# Shaping an antibody Fv against a HigA antidote protein

The starting design is an antibody Fv that sits on its target mainly through the light chain (LC), helped by the third CDR loop of the heavy chain (HC). The target is a HigA-family addiction module antidote protein from Alphaproteobacteria. All structures and binding effects here are computed, not measured.

Target: MLKSPITTDDLLPNPHPGAGFREDLFEAGDISIEETAAATGLSVNALNGFLDGTHRVDADFDLRFGRYFGFSKGFFLRLQNAYDLEEVQRAAGAEIDRIQPRVEHAA

Starting design: VH: EVQLVESGGSVVQPGRALRLSCAASGITLSDYAMYWVRQAPGKGLEWLGYISGRGGSTYYADSVKGRFTISRDNSKNTLYLQMNSLRIEDTAVYYCAKDLKSGDDPYGLFDVWGQGTTVTVSS VL: QSVLTQPRSVSGSPGQSVTISCTGTSSQPWLIALVSWYQQHPGKAPKFMIYDVSNRPSGVPDRFSGSKSGNTASLIISGLQAEDEADYYCSSPGEYYTTVFGGGTQLTVL

The two are predicted to dock like this:
């Protein structure tokens, strides 16, 4: 049977922006989600959704959550951006690569 | 041109104190979070800590917390590292570094580094 | 001791490509998602080469590129030149405004 090799990269999950933080910040620390909600003004639903990958990071979330836990401004937005770009690259990367750049034509 | 120049490195005995300086030119230092990073002989880079642009916040690596203090004098465009209770393992080249992005809070990307100043702690 | 693991050394011949890896942990995917790379020649300060995995600062040759897969980020140097012989460090931001460096990789050009 002659098949193209399957690359291992095609099978790896793309981690959502909240992946790993439940364990790192809440299970390992002394801070509850309810305490975080009260301190930041984020809802418990938004916090759980972020941690579970069902709530999109926006600027308000980034600034509130990042300030509370001491992450740089834009840290979680950069994670969301990385996730979004990878999702599109996995779904349509070959098609996107065939687009002819206008910049090469304009010197 | 943005330049950072460290000074104040010397040979000192264990238990002594030393203050390093980092003079900035080509930027207004208060516009940026600033960092100290060190490198022991033959070893890798070790992040030591950060200070916010206006100096209201500092954070330190566990290896130096309680012994080292980062400060800034924005009127002199200068960053400082006060090192107390020096140990032999503090022997290193000490670098200051600038955050890529302007702002009080750090972005965490080090686009400009000084050339370093050497601290040797020996008996 | 670093949560970012790099091979101690890699080598390549002029004109070839080399890859330098930086491996985090599967439990902390953010460590790899925002990786930066720094180049350091002997006796010199580090130089900012790549940030956020694949972005190249102004003035860095396009033969330097970055990628990631799983919990590993890669610095890729194509068209290897003698002046690329240096130490390379990956770096990632962390909580409490901390920054972590990998242990460094010595690149030798044979």
């Amino acid at each position: 049977m002659l098949k193209s090799p399957i690359t291992t990269d095609d099978l790896l999950p793309n981690p959502h922006p909240g992946a790993g933080f439940r364990e790192d910040l809440f299970e390992a620390g002394d801070i509850s989600i309810e305490e975080t909600a009260a301190a930041t003004g984020l809802s418990v639903n938004a916090l759980n959704g972020f941690l579970d990958g069902t709530h999109r990071v926006d600027a308000d979330f980034d600034l509130r959550f990042g300030r509370y836990f001491g992450f740089s401004k834009g840290f979680f937005l950069r994670l969301q951006n990385a996730y979004d770009l990878e999702e599109v690259q996995r779904a349509a990367g070959a098609e996107i690569d065939r687009i002819q750049p206008r910049v090469e034509h304009a010197a | 041109e943005v330049q950072l120049v460290e000074s104040g490195g010397s040979v000192v005995q264990p238990g002594r104190a030393l203050r390093l300086s980092c003079a900035a030119s080509g930027i207004t230092l208060s516009d940026y979070a600033m960092y100290w990073v060190r490198q022991a002989p033959g070893k890798g880079l070790e992040w030591l800590g950060y200070i916010s642009g206006r100096g209201g916040s500092t954070y330190y690596a566990d290896s130096v917390k309680g012994r080292f203090t980062i400060s800034r004098d924005n009127s002199k465009n200068t960053l400082y590292l006060q090192m107390n209770s020096l140990r032999i393992e503090d022997t290193a080249v000490y670098y200051c570094a600038k955050d890529l992005k302007s702002g009080d809070d750090p972005y965490g990307l080090f686009d400009v580094w000084g050339q370093g100043t050497t601290v040797t702690v020996s008996s | 001791q670093s949560v970012l693991t790099q091979p101690r050394s890699v080598s390549g011949s002029p004109g070839q490509s080399v890859t330098i890896s930086c491996t985090g942990t599967s439990s902390q995917p953010w460590l790899i998602a925002l990786v930066s790379w720094y180049q350091q020649h002997p006796g010199k300060a580090p130089k900012f080469m790549i940030y956020d995995v694949s972005n190249r600062p102004s003035g860095v040759p396009d033969r330097f590129s970055g990628s990631k897969s799983g919990n590993t980020a890669s610095l890729i140097i194509s068209g290897l030149q003698a002046e690329d012989e240096a130490d390379y460090y990956c770096s990632s931001p962390g909580e409490y405004y901390t920054t972590v460096f990998g242990g460094g990789t010595q690149l030798t050009v044979l």

Numbering is sequential along each chain, and residues without HC or LC belong to the target. LC Trp30 and LC Leu34 lie against Phe75 and Leu79, while the backbone of LC Tyr96 and LC Tyr97 hydrogen-bonds to the Phe69–Gly70 loop. HC Asp105 forms a salt bridge with Lys73, and LC Asp52 with Arg78. Each step is compared with the parent sequence, the best design so far.

## Step 1: LC P29F and LC D52S

Do LC P29F and LC D52S sacrifice binding strength? Yes, predicted strength falls sharply. In the parent, LC Pro29 rests on Pro15 and Ala19, and LC Asp52 pairs with Arg78. Serine gives up that charge, but the variant has no reliable pose to show which replacement matters.

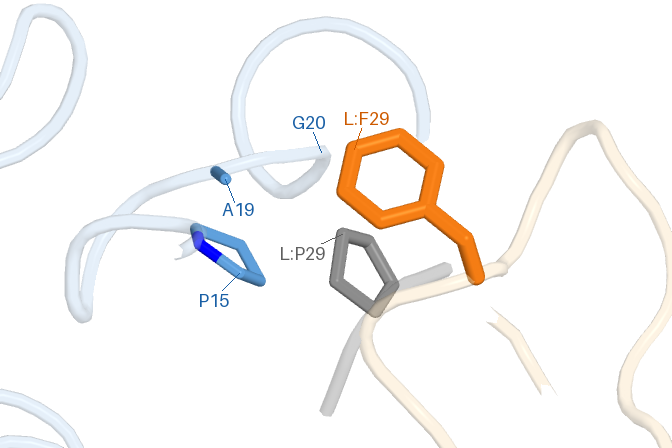
LC P29F on the parent's pose near Pro15, Ala19 and Gly20, with the old side chain gray, the new one orange and target residues blue. Each close-up shows one of several predicted models, with close polar atoms joined by dashes; some don't hold up in repeat predictions, and the text doesn't count them.

## Step 2: LC W30F and LC Y96L

Are LC W30F and LC Y96L tolerated without loss of affinity? No, much predicted affinity is lost, and the pose becomes uncertain. LC Trp30 spans Gly20, Phe21, Asp24, Phe75 and Leu79, which a smaller ring may cover poorly. Leucine at LC 96 might also disturb the backbone bonds to Phe69 and Gly70.

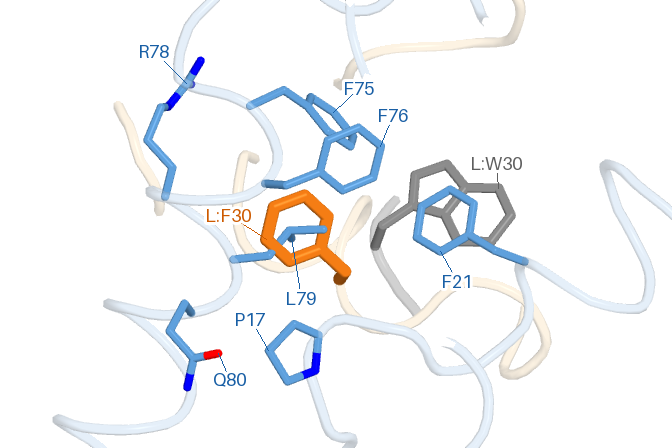
LC W30F on the parent's pose near Phe21, Phe75 and Leu79.

## Step 3: HC D105F and LC Y96L

Before HC D105F and LC Y96L go on the order sheet, do they hurt binding? Yes, modelled binding suffers badly, with no dependable pose. Phenylalanine cannot keep the salt bridge from HC Asp105 to Lys73. LC Y96L is common to this loss and the previous one, but is untested alone.

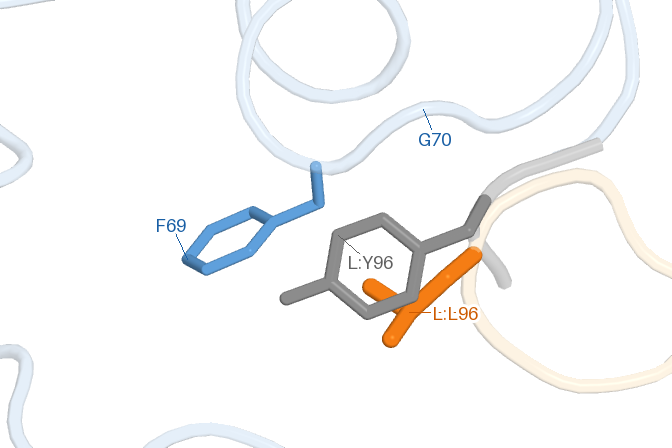
LC Y96L on the parent's pose beside Phe69 and Gly70.

## Step 4: HC P106F and LC D52Y

How do HC P106F and LC D52Y affect binding? Predicted binding is about the same, so the parent stays. HC Phe106 packs against Ser72 and bonds to it through its backbone, where proline only grazed it. LC Tyr52 trades the Arg78 salt bridge for a hydrogen bond and packing. Losing the Lys73 salt bridge and the contact of LC Trp30 with Asp24 may offset any gain.

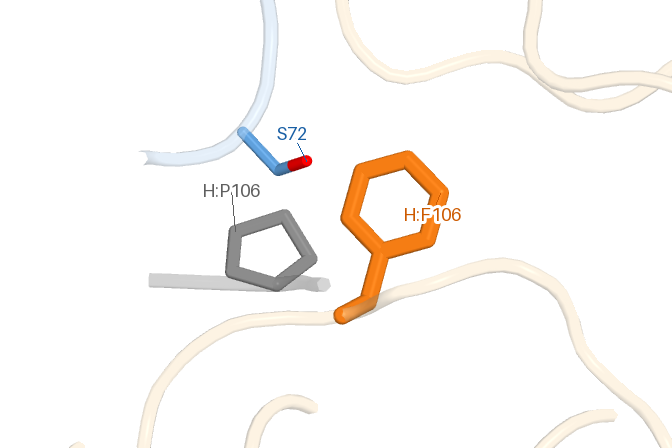
HC P106F beside Ser72.

## Step 5: HC D105F and HC Y107R

Do HC D105F and HC Y107R cost binding strength? Yes, the computed cost is large, and no trustworthy pose emerges. In the parent, these positions engage Lys73 and Arg78. Removing an acid and adding a base plausibly suits that positive surface poorly.

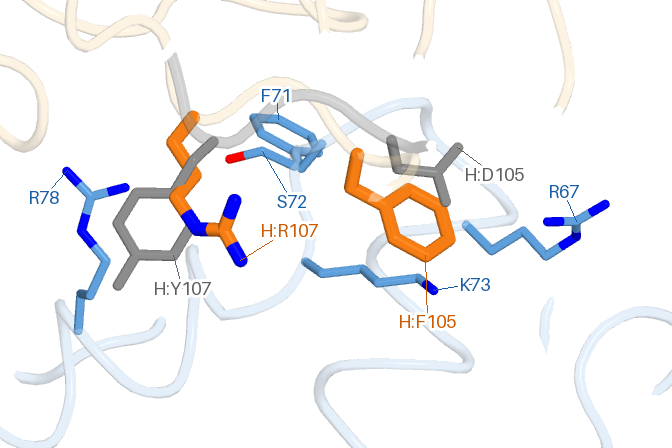
HC D105F and HC Y107R on the parent's pose near Ser72, Lys73 and Arg78.

## Step 6: LC W30M and LC G94L

Can the design take LC W30M and LC G94L without losing affinity? No, predicted affinity drops steeply, and the placement is unresolved. Methionine lacks the broad, flat face of tryptophan. Leucine also adds bulk where LC Gly94 skims Gly70 and Phe71, so either could be responsible.

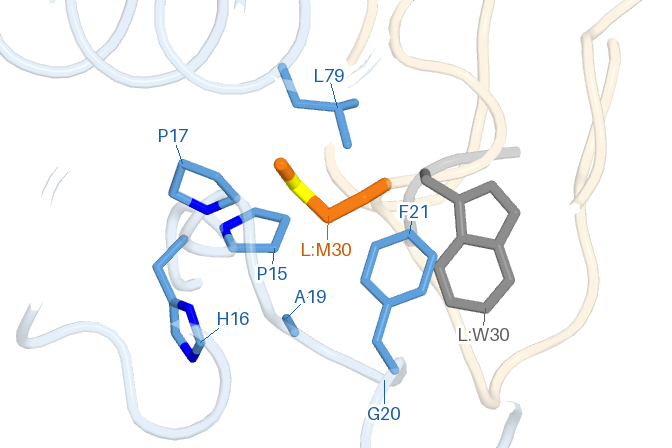
LC W30M on the parent's pose near Gly20, Phe21 and Leu79.

## Step 7: LC E95R and LC Y96G

Would ordering LC E95R and LC Y96G hurt binding? No, the pair is predicted to help, and both enter the parent sequence. LC Glu95 holds a negative charge near Asp24. Arginine removes that likely repulsion, bonds to the Asp24 backbone and packs on Leu25 as well as Phe71. LC Gly96 keeps both backbone bonds without a side chain, and HC Asp105 gains contacts with Ser72 and the Lys73 backbone.

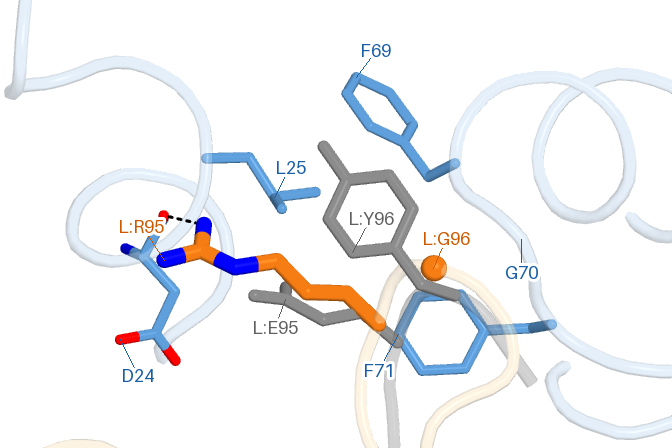
LC E95R and LC Y96G with Asp24, Leu25, Phe69, Gly70 and Phe71.

## Step 8: LC P93N and LC Y97H

What is the effect of LC P93N and LC Y97H? The prediction is strongly unfavourable. LC Asn93 still meets Phe75, but LC His97 loses the packing tyrosine makes on Phe71, and LC Gly96 loses its bond to Phe69. A smaller ring and the loss of a rigid proline may together loosen this loop.

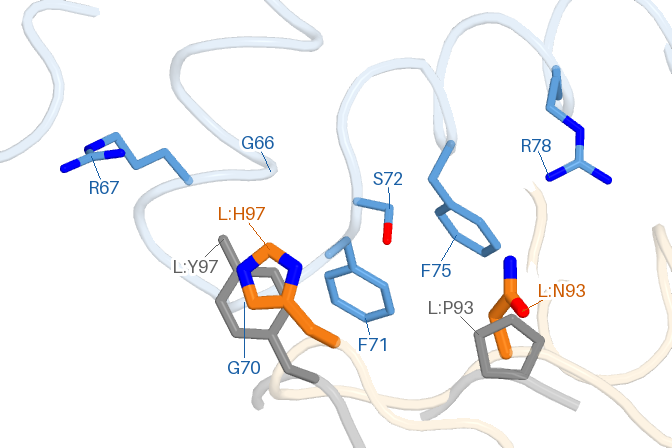
LC Y97H and LC P93N near Gly70, Phe71 and Phe75.

## Step 9: LC A33D and LC G96D

Is binding strength sacrificed by LC A33D and LC G96D? Yes, modelled strength declines. LC Asp33 packs on Leu79 and Ala82, where alanine only brushed Leu79, and LC Asp96 keeps the backbone bonds. The added contacts do not explain the loss, though placing a charge against nonpolar side chains may be costly.

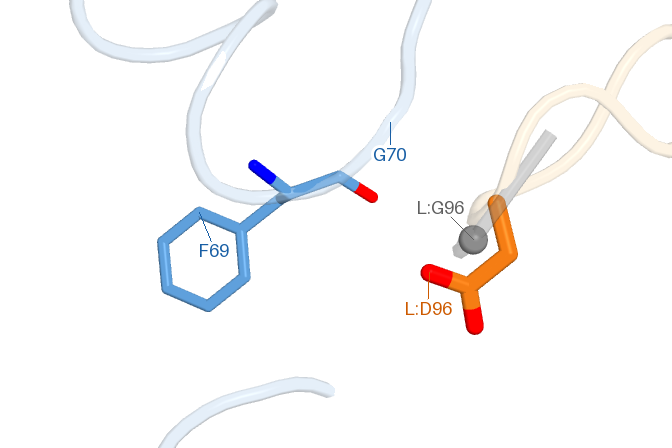
LC G96D beside Phe69 and Gly70.

## Step 10: LC R95P and LC Y97N

Are LC R95P and LC Y97N tolerated? No, predicted affinity is lower. LC Pro95 keeps Phe71 but no longer reaches Asp24 or Leu25. LC Asn97 gains a bond to the Ser72 backbone but stops packing on Gly70 and Phe71, and the LC Gly96 bond to Phe69 disappears. One new polar contact seems too little compensation.

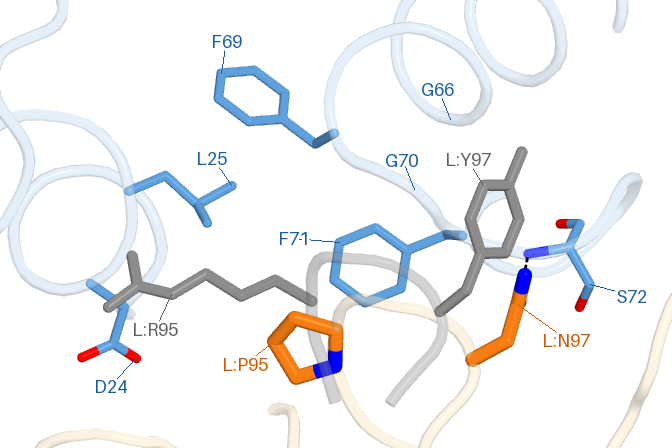
LC Y97N and LC R95P near Asp24, Leu25, Gly70, Phe71 and Ser72.

## Step 11: HC D105N and HC Y107L

Before ordering HC D105N and HC Y107L, should we expect binding to suffer? Yes, it is predicted to weaken. Neutral HC Asn105 still touches Lys73 but loses the salt bridge, the bond to its backbone and the Ser72 contact. HC Leu107 engages Arg78, whereas the parent's tyrosine rests on Ser72. Weaker hold on the Ser72–Lys73 loop may contribute.

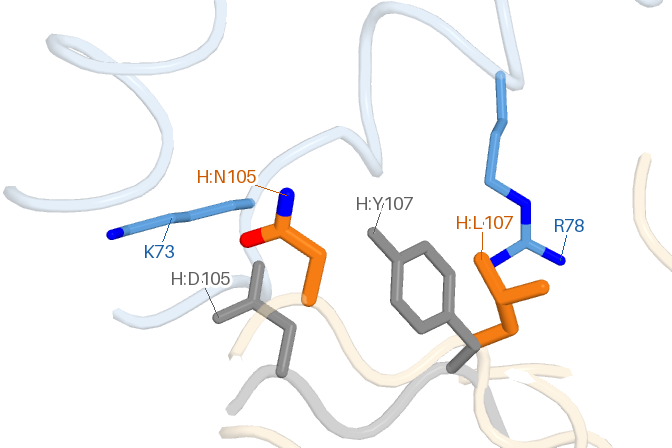
HC D105N and HC Y107L near Lys73 and Arg78, with the parent laid onto the new pose.

## Step 12: LC L34F and LC T98S

What do LC L34F and LC T98S do to binding? Computed binding improves, and both are carried forward. In the parent, LC Leu34 packs on Phe75 and Arg78, and the larger phenylalanine also reaches Leu79. Neither residue at LC 98 makes a lasting target contact, so fuller coverage of this helix is the likelier explanation.

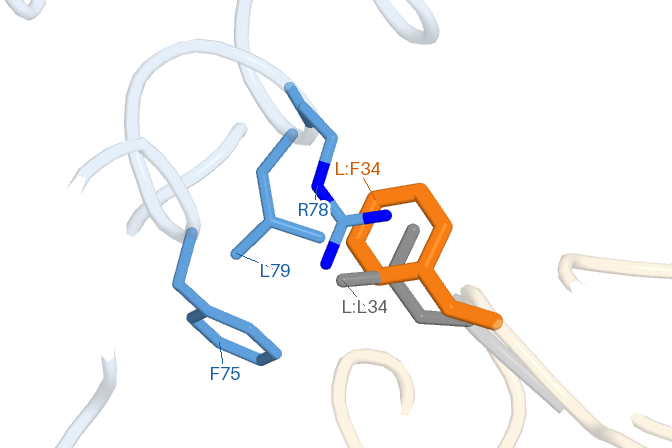
LC L34F against Phe75, Arg78 and Leu79.

## Step 13: HC D105H and LC Q28S

Do HC D105H and LC Q28S give up binding strength? No, predicted strength is roughly preserved, and the parent stays. LC Ser28 keeps the hydrogen bond that glutamine makes to Asp24. HC His105 retains only the Lys73 packing, suggesting that aspartate is not indispensable here.

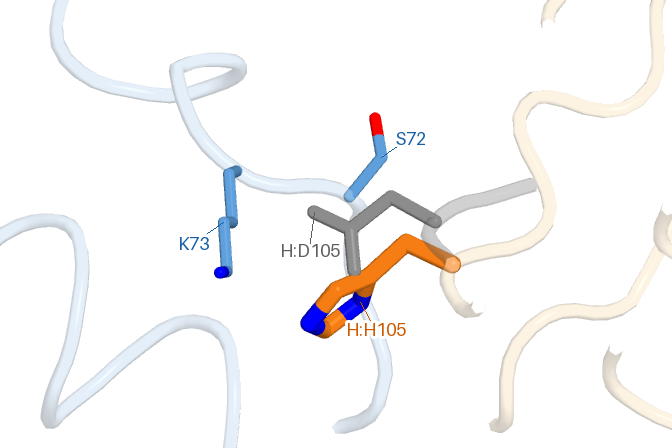
HC D105H beside Ser72 and Lys73.

## Step 14: LC S27Q and LC F34W

Does affinity hold with LC S27Q and LC F34W? No, modelled affinity falls. LC Gln27, like serine, hardly meets Gly20. LC Trp34 keeps Phe75 and Arg78 but loses Leu79, so the bigger ring may fit less well. HC Asp105 also lets go of Ser72 and the Lys73 backbone.

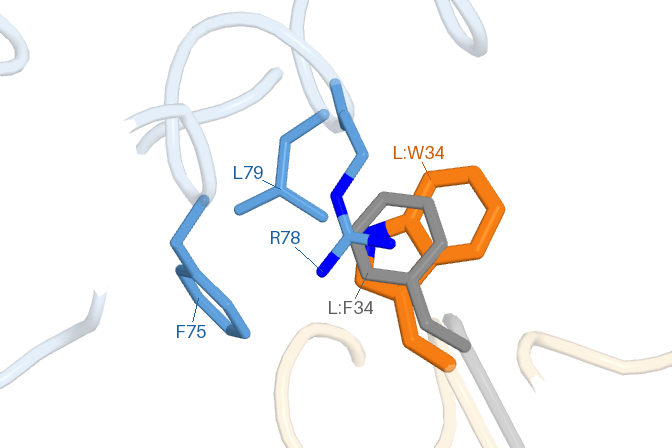
LC F34W with Phe75, Arg78 and Leu79.

## Step 15: LC F34S and LC G94E

If we order LC F34S and LC G94E, does binding suffer? Yes, in the prediction it does. Small, polar LC Ser34 leaves Leu79 and scarcely reaches Phe75 and Arg78, while LC Glu94 brings a negative charge near Asp24. A new salt bridge from LC Arg95 to Asp24 apparently cannot compensate.

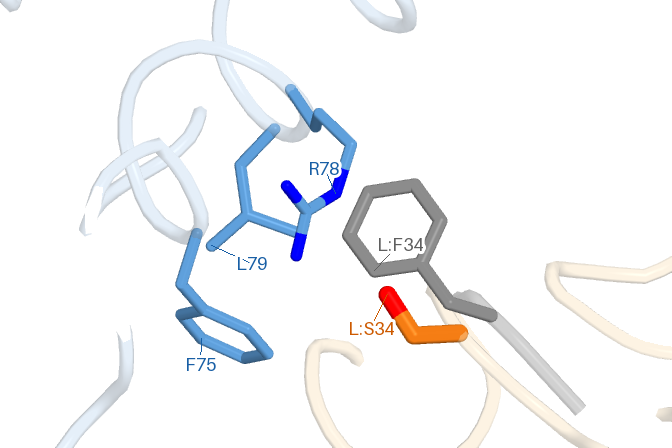
LC F34S with Phe75, Arg78 and Leu79.

## Step 16: LC S27E and LC F34L

How does binding respond to LC S27E and LC F34L? Predicted binding is far weaker. LC Leu34 touches the same three residues as phenylalanine, and LC Glu27 only grazes Gly20 and Asp24. An acid near Asp24 may be unwelcome, and HC Asp105 and HC Tyr107 both leave Ser72, but the size of the loss is hard to explain.

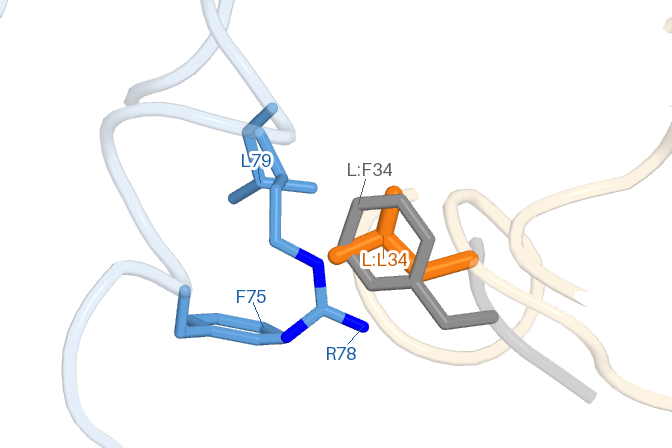
LC F34L with Phe75, Arg78 and Leu79.

## Step 17: HC A33G and LC P29I

Do HC A33G and LC P29I sacrifice binding strength? No, predicted strength improves, and both join the parent sequence. HC 33 has no stable target contact either way, and LC Ile29 keeps Pro15 but loses Ala19. Elsewhere, HC Asp105 regains its Lys73 salt bridge, the HC Pro106 backbone bonds to Ser72 and LC Ser27 meets Glu23, while LC Gln28 releases Asp24. The benefit may come from the loops resettling.

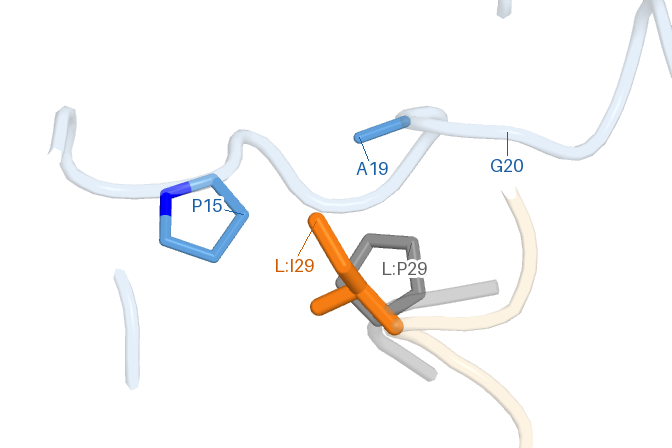
LC P29I near Pro15, Ala19 and Gly20.

## Step 18: HC P106E and LC D52R

Are HC P106E and LC D52R tolerated without loss of affinity? No, computed affinity falls heavily, and the pose shifts. HC Glu106 packs on Arg78 instead of bonding to Ser72. LC Arg52 loses the Arg78 salt bridge and leaves the target, as repulsion between two arginines would suggest.

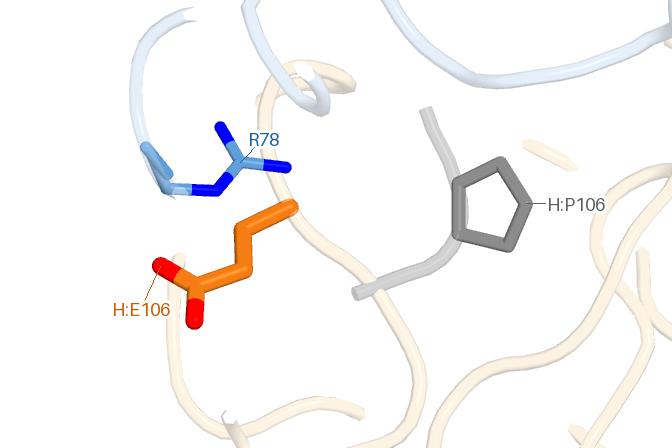
HC P106E near Arg78, with the parent laid onto the new pose.

## What this target wants

The best design comes from step 17 and carries HC A33G with LC P29I, L34F, E95R, Y96G and T98S. Its interface is confidently modelled, and its predicted binding is far better than at the start.

Final design: VH: EVQLVESGGSVVQPGRALRLSCAASGITLSDYGMYWVRQAPGKGLEWLGYISGRGGSTYYADSVKGRFTISRDNSKNTLYLQMNSLRIEDTAVYYCAKDLKSGDDPYGLFDVWGQGTTVTVSS VL: QSVLTQPRSVSGSPGQSVTISCTGTSSQIWLIAFVSWYQQHPGKAPKFMIYDVSNRPSGVPDRFSGSKSGNTASLIISGLQAEDEADYYCSSPGRGYSTVFGGGTQLTVL

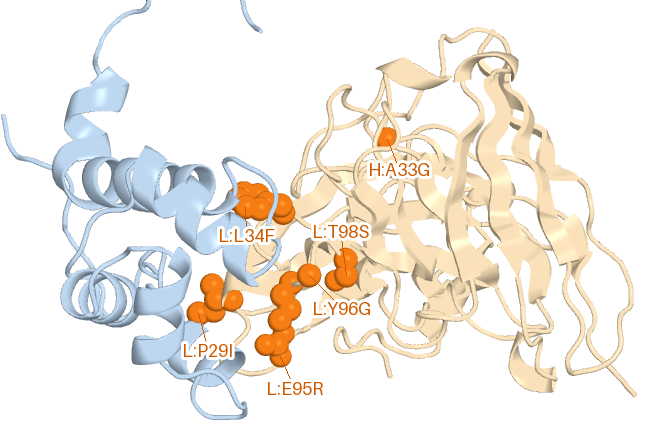
The final complex, with the target pale blue, the binder pale orange and side chains that differ from the start as orange spheres.

Because replacements come in pairs, single-position preferences are inferences. The predictions favor an aromatic core: LC Trp30 against Phe21, Asp24 and Phe71, LC Phe34 across Phe75, Arg78 and Leu79, and LC Tyr97 on Gly70 and Phe71. Beside it, they favor LC Pro93 on Phe75, the long LC Arg95 reaching Leu25 and Phe71, and LC Gly96 bonding through its backbone to Phe69 and Gly70. Acids at HC 105 and LC 52 suit Lys73 and Arg78, although histidine and tyrosine, respectively, appear in variants with little predicted change.

The predictions argue against acids near Asp24, added positive charge near Arg78, smaller side chains at LC 30 or LC 97, and tryptophan or serine at LC 34.